Interviewer: The target is an antitoxin, or possibly one domain of it, with a bulky tryptophan in the loop at its C-terminal end.

Its sequence is: MTVTAMRQAKQGKDDHSPVVAAFWDFSAGREKLSEAERLQQIRDGFAADLVQAVKATFTLPERSLETLLNASISTLERRRRERKVLDPVASERLDRIAMVCQLAEDVFESRQAAAEWMSRANRSLGDQAPIMLCETEIGAKQVRRVLNALDWGGAA

The starting minibinder is: SHDEENKKLFEELRDELFKLLRESGGDQNEIFLVGRDKVQILEEKARDDIDNDDDLDDDEKEEAFERFHEYKKQLQQDLVMFS

A model of the two together, with the target as the first chain:
Amino acid sequence: MTVTAMRQAKQGKDDHSPVVAAFWDFSAGREKLSEAERLQQIRDGFAADLVQAVKATFTLPERSLETLLNASISTLERRRRERKVLDPVASERLDRIAMVCQLAEDVFESRQAAAEWMSRANRSLGDQAPIMLCETEIGAKQVRRVLNALDWGGAA
Amino acid sequence: SHDEENKKLFEELRDELFKLLRESGGDQNEIFLVGRDKVQILEEKARDDIDNDDDLDDDEKEEAFERFHEYKKQLQQDLVMFS
Repeated sequence: MTVTAMRQAKQGKDDHSPVVAAFWDFSAGREKLSEAERLQQIRDGFAADLVQAVKATFTLPERSLETLLNASISTLERRRRERKVLDPVASERLDRIAMVCQLAEDVFESRQAAAEWMSRANRSLGDQAPIMLCETEIGAKQVRRVLNALDWGGAA
Repeated sequence: SHDEENKKLFEELRDELFKLLRESGGDQNEIFLVGRDKVQILEEKARDDIDNDDDLDDDEKEEAFERFHEYKKQLQQDLVMFS
């Protein structure tokens, strides 16, 4: 049993993808931003590369991704190829998704569990996946209320 | 040891909560709240047992609480991953 064989057995697990890590790194930095800083970043636009990070992290079908970001796949791919930023609508939705996902990570203390919970249809949310509710601010508020109710607390 | 006892209690609780999930048709939110309440009871007992164990120094007590927290979060995560 070699170290290489052990590494390969672990590579098939979960969120070790660099693309998934990019999403969570983006999310982790947003909690400390003021509203003014968040607004400015949304107006500047986020890198279109983050679209693939969201898609991979939550295993989103292309149609769901289009609905969530209010843009066609072709538009999103063109912006990525051209190394451009997303438009303000998509950027605002990414900011909202990232903020809710940071709360989920705090509640579950696991990026894998947070991603699974955000992606799975939830009966308390009308059988919708929590991430799809983040399309609107009202939907995201509902997701936050459920997450806060599920919090089992941290270490003392 | 505290770890062995707490691990066994969490395994029993996990089995109970998984049974409830299967019976509820997968309504995770209600079962999460049941789990939270039951874990609070386990946590209260574990705090008393560890704090009153005169054979443990402060570092050992802290480690035992930390392992309890790990069992707690693993159970919560197992409920999320239940399919």

Where does that tryptophan fit in?

Designer: It is the target's Trp152, and the binder's second and third helices both lie against it. Every structure and binding effect here is a computer prediction, with nothing measured.

Interviewer: Quick sanity check on swapping the binder's lysine 73 to aspartate: gain, loss, or wash?

Designer: A large predicted loss. Lys73, in the third helix, hydrogen-bonds to the backbone of target Val107 and Gly153 and rests against Glu109. With aspartate, no reliable binding arrangement emerges. It cannot donate those bonds, and Glu109 probably repels it.

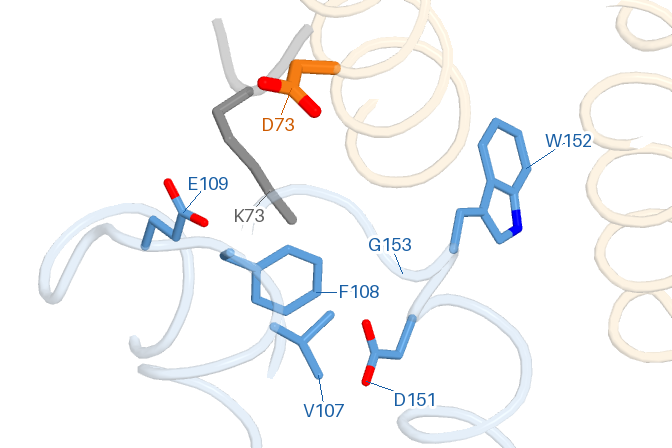
Lysine 73 to aspartate near target Val107, Glu109 and Gly153, with the old side chain gray, the new one orange and target residues blue. In every panel, a dashed line is a polar contact in that particular model; some don't hold up in repeat predictions, and the text doesn't count them.

Interviewer: How is the thermodynamic favourability of binding affected by valine 80 to leucine?

Designer: It drops sharply in the prediction. Val80, late in the third helix, nestles among target Phe108, Ala113, Glu116 and Trp117. Leucine meets Phe108 and Leu150 instead, the binder shifts, and its Asn29 loses hold of target Asn122 and Ser124. The pocket seems too tight for the longer side chain.

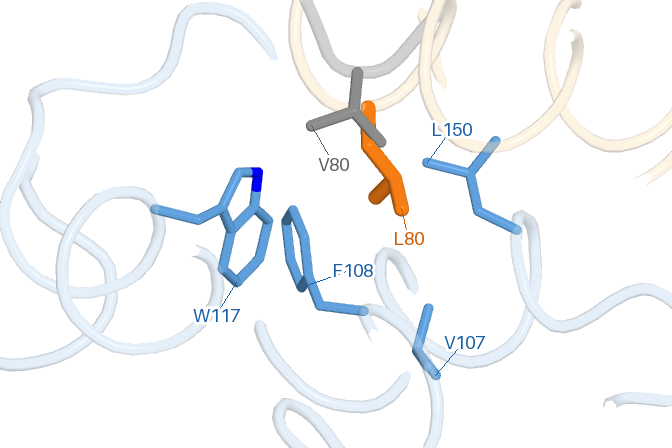
Valine 80 to leucine near target Phe108, Trp117 and Leu150, with the old binder overlaid on the new pose.

Interviewer: In what direction, if any, would histidine 69 to arginine move binding?

Designer: Downward, as modelled. His69, in the third helix, hydrogen-bonds to target Glu109 and the Ala155 backbone while lying against Gly154. Arginine finds no lasting contact, and the binder moves. A compact ring apparently fits here better than a long, flexible cation.

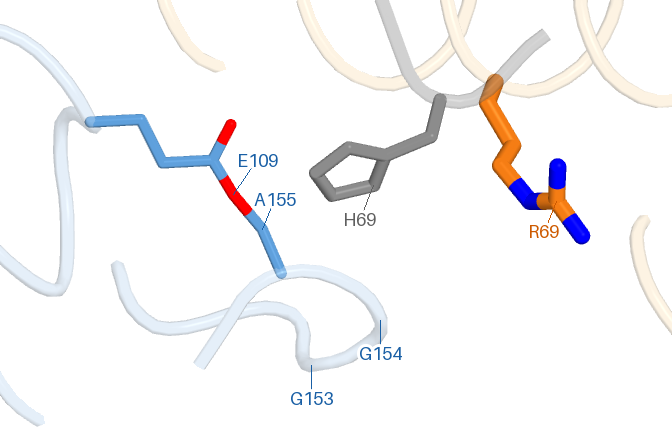
Histidine 69 to arginine near target Glu109, Gly154 and Ala155.

Interviewer: Classify the effect of glycine 35 to methionine on binding: increased, decreased, or unchanged?

Designer: Predicted binding is greatly decreased. Gly35, in the second helix, only grazes target Trp152. Methionine presses against it, but the binder loses hydrogen bonds from Phe32 to Trp152, Asn29 to Asn122 and His69 to Glu109. The added bulk may crowd the tryptophan.

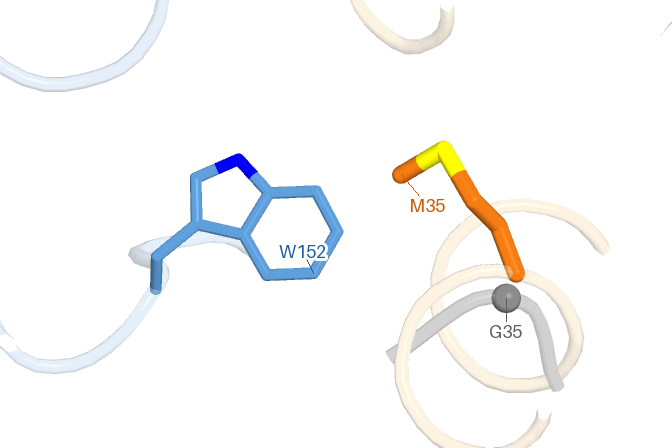
Glycine 35 to methionine beside target Trp152.

Interviewer: Next door, arginine 36 to lysine: gain, loss, or wash?

Designer: A predicted gain. Arg36 lies against target Trp152 and hydrogen-bonds to the Ala149 backbone. Lysine does both and also bonds to the Asp151 backbone, perhaps because its small amine fits between the carbonyls. Lys36 joins the parent sequence, the best so far, on which the next swap is made.

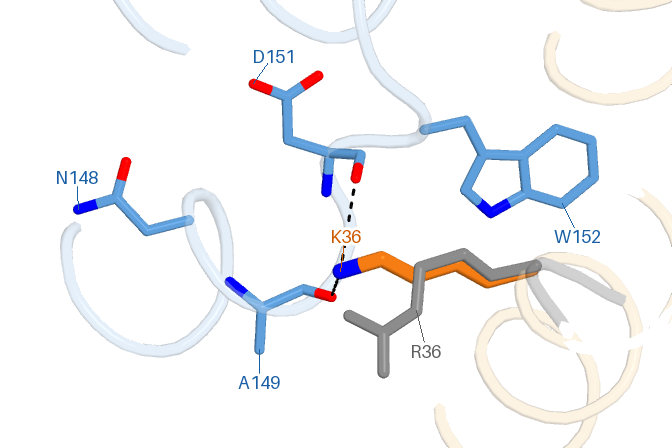
Arginine 36 to lysine near target Ala149, Asp151 and Trp152.

Interviewer: How does lysine 72 to proline affect the favourability of binding?

Designer: The computed favourability falls steeply. Lys72 lies along target Trp152 and hydrogen-bonds to the backbone from there to Gly154. Proline loses those bonds and hardly reaches the tryptophan, and the binder repositions. It may also distort the third helix.

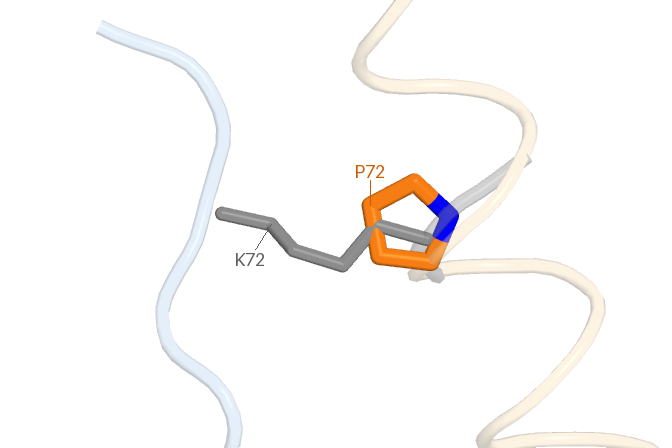
Lysine 72 to proline, with the old binder overlaid on the new pose.

Interviewer: Which way, if any, would methionine 81 to leucine move binding?

Designer: Downward, by prediction. Met81, at the end of the third helix, spans target Gln112 and Glu116. Leucine keeps only Glu116, suggesting that reach matters. Elsewhere, binder Phe82 gains a backbone bond to Arg120, but Asn29 loses its bond to Asn122.

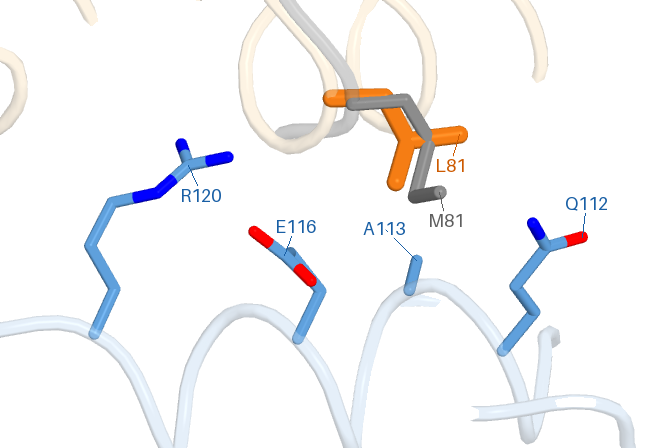
Methionine 81 to leucine near target Gln112 and Glu116.

Interviewer: Classify glutamine 76 to methionine: is binding increased, decreased, or unchanged?

Designer: Decreased, in the model. Gln76, in the third helix, sits against target Phe108 and Trp152 and hydrogen-bonds to the Leu150 backbone. Methionine keeps both aromatic contacts and adds Val107, but loses the bond. That probably leaves a sheltered backbone group without a partner.

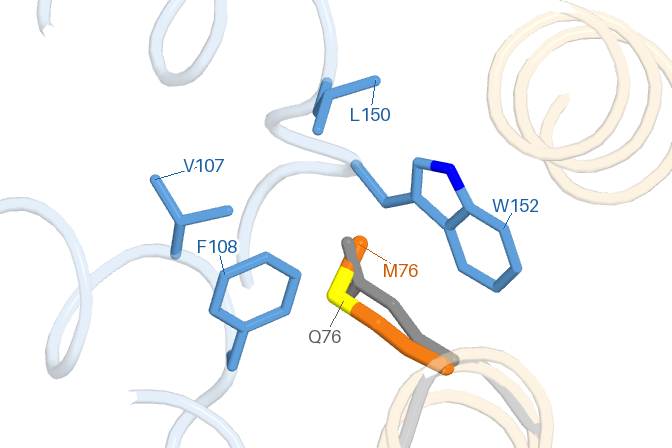
Glutamine 76 to methionine among target Val107, Phe108, Leu150 and Trp152.

Interviewer: Quick check on lysine 73 to isoleucine: gain, loss, or wash?

Designer: A predicted loss, milder than with aspartate. Isoleucine still touches target Glu109 but gives up the backbone bonds to Val107 and Gly153. Both designs suggest that lysine's amine matters, with a negative charge costing extra.

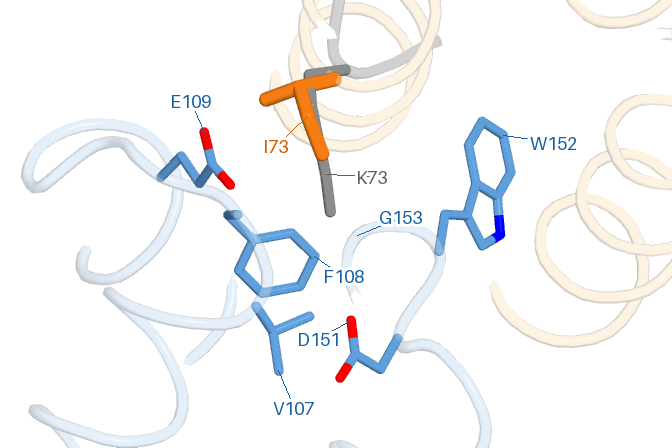
Lysine 73 to isoleucine near target Val107, Glu109 and Gly153.

Interviewer: What happens to the favourability of binding with glutamine 28 to arginine?

Designer: It is predicted to go up. Gln28, at the start of the second helix, just brushes target Arg120. Arginine settles against it, and binder Asp27 gains a hydrogen bond to Ser124. Arginines can stack despite their like charges, so the added contacts may outweigh the repulsion. The parent sequence takes on Arg28.

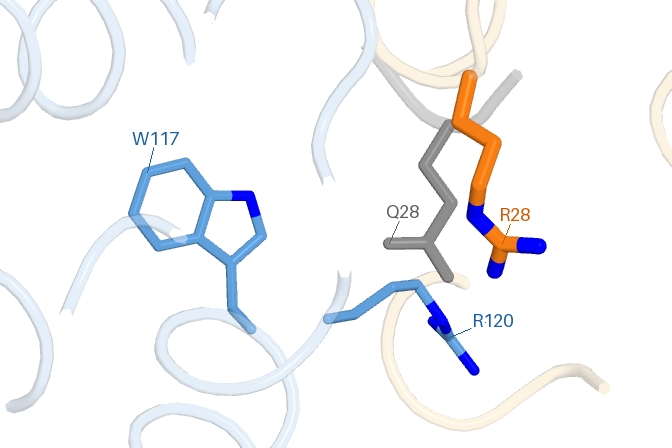
Glutamine 28 to arginine near target Trp117 and Arg120.

Interviewer: In what direction would lysine 36 to glutamate move binding, if at all?

Designer: Far downward, as computed. Glutamate still touches target Trp152 but loses the backbone bonds to Ala149 and Asp151. Arginine and lysine can both donate to carbonyls, whereas glutamate cannot, and the acidic Asp151 may repel it too.

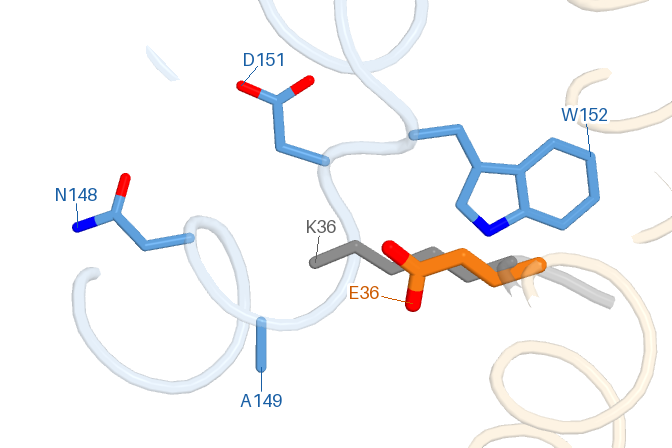
Lysine 36 to glutamate near target Ala149, Asp151 and Trp152.

Interviewer: How would you classify the effect of phenylalanine 32 to leucine?

Designer: Predicted binding is increased. In the second helix, either residue contacts target Leu150 and bonds to Trp152 through its own backbone. The differences lie nearby: binder Asn29 gains a hydrogen bond to Trp117, and Lys36 now rests against Asp151. A smaller hydrophobic side chain may let the helix seat more closely. Leu32 enters the parent sequence.

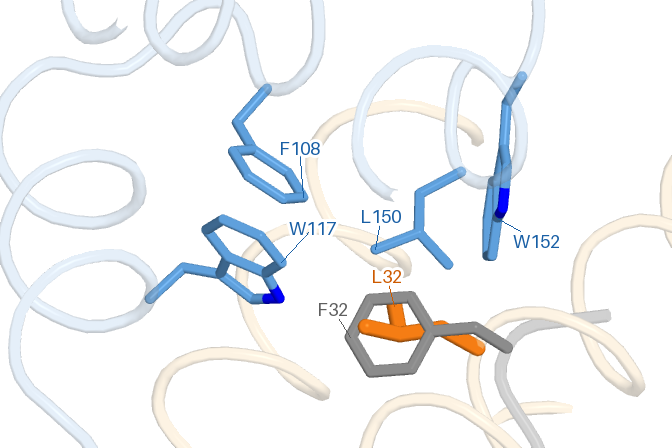
Phenylalanine 32 to leucine near target Trp117, Leu150 and Trp152.

Interviewer: Glutamine 76 to isoleucine: gain, loss, or wash?

Designer: A modelled loss. Like methionine, isoleucine keeps contact with target Phe108 and Trp152 but cannot bond to the Leu150 backbone. Binder Lys73 also loses its bond to Val107. Even between aromatic rings, a polar tip seems valuable.

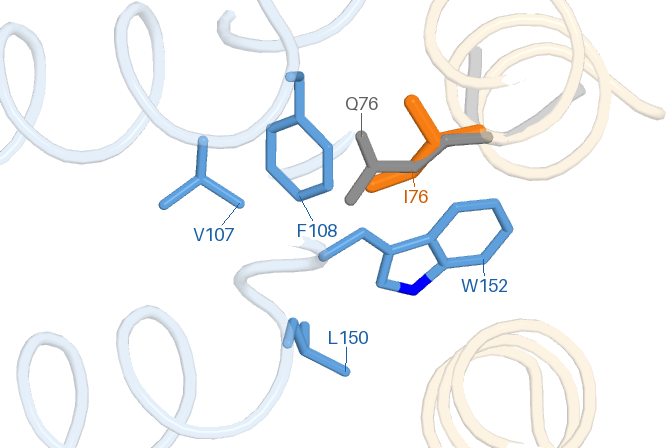
Glutamine 76 to isoleucine near target Phe108, Leu150 and Trp152.

Interviewer: How is the favourability of binding affected by methionine 81 to tyrosine?

Designer: It is essentially unaffected in the prediction. Unlike leucine, tyrosine reaches both target Gln112 and Glu116, and it adds contact and a backbone bond with Ala113. Binder Gln77 loses its bond to the Glu109 backbone, which may offset that. The parent sequence keeps methionine.

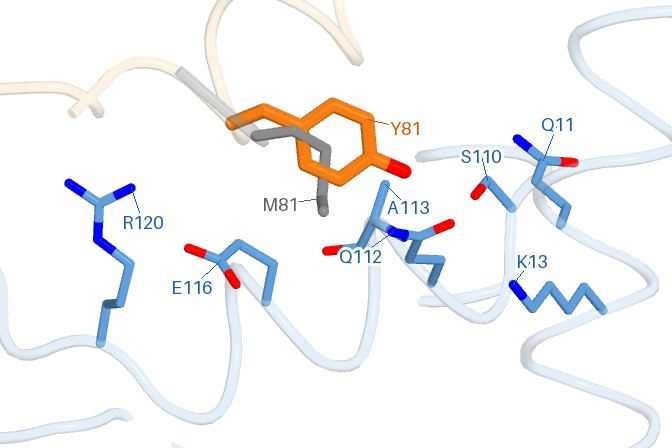
Methionine 81 to tyrosine near target Gln112, Ala113 and Glu116.

Interviewer: Where, if anywhere, would leucine 32 to arginine move binding?

Designer: Sharply downward, by prediction. Leucine sits against target Leu150, but arginine yields no dependable complex. Burying a charge is probably too costly in a spot that accepts the nonpolar phenylalanine and leucine.

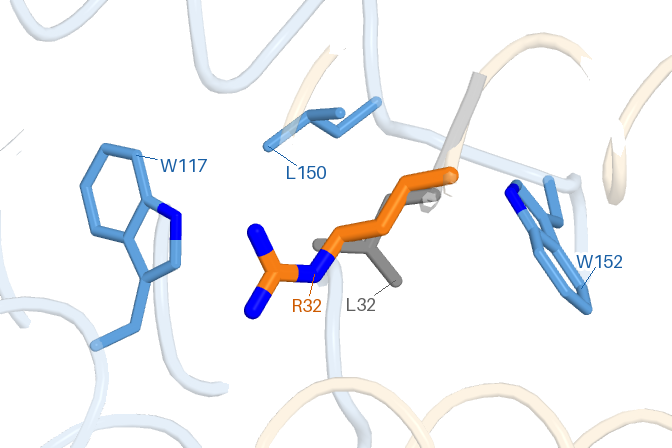
Leucine 32 to arginine near target Trp117, Leu150 and Trp152.

Interviewer: Classify leucine 75 to lysine: increased, decreased, or unchanged binding?

Designer: Greatly decreased, as modelled. Leu75, in the third helix, lines the space around target Trp152. Lysine gives no trustworthy bound structure, so I can only infer that its charge disrupts this hydrophobic lining.

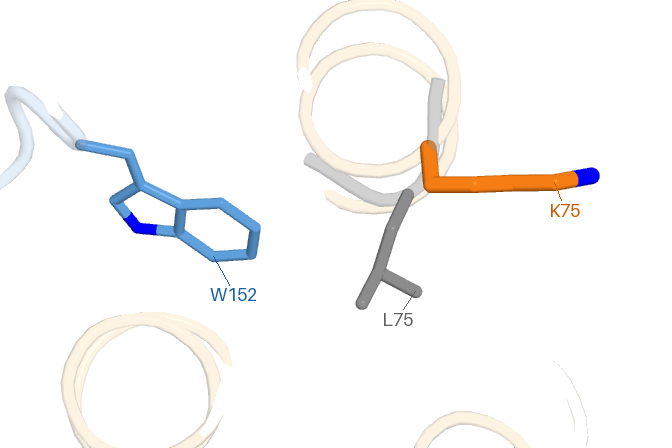
Leucine 75 to lysine beside target Trp152, with the variant overlaid on the earlier design's pose.

Interviewer: Which design is best overall?

Designer: The one combining arginine 36 to lysine, glutamine 28 to arginine and phenylalanine 32 to leucine. It is predicted to bind far better than the start, with a confidently modelled interface.

Its sequence is: SHDEENKKLFEELRDELFKLLRESGGDRNEILLVGKDKVQILEEKARDDIDNDDDLDDDEKEEAFERFHEYKKQLQQDLVMFS

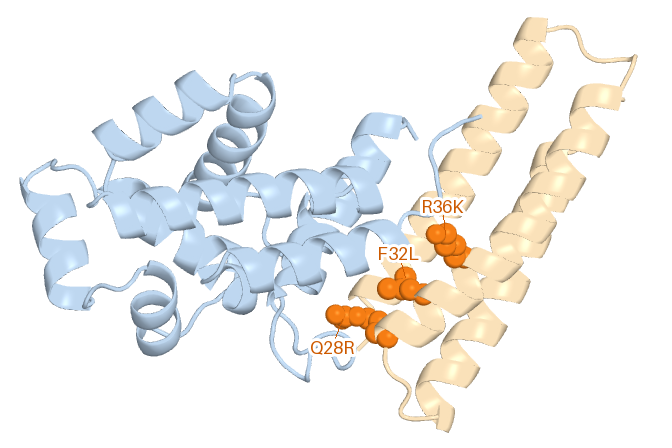
The final complex, with the target pale blue, the binder pale orange and side chains that differ from the start as orange spheres.

Interviewer: So what does this target want from a binder?

Designer: The predictions favour a hydrophobic cradle for target Trp152, formed by binder Val39, Leu75 and Leu79, with Gly35 leaving room. Around it they favour hydrogen-bond donors to the target's backbone: Lys36, His69, Lys72, Lys73 and Gln76.

Further along, they prefer leucine at binder position 32, a compact valine at 80 and a long side chain, methionine or tyrosine, at 81. Arg28 lies against target Arg120, while Asn29 bonds to Trp117, Asn122 and Ser124.

They disfavour acids at 36 and 73, positive charges at 32 and 75, extra bulk at 35 and 80, arginine at 69, proline at 72, and nonpolar replacements for the donors at 73 and 76.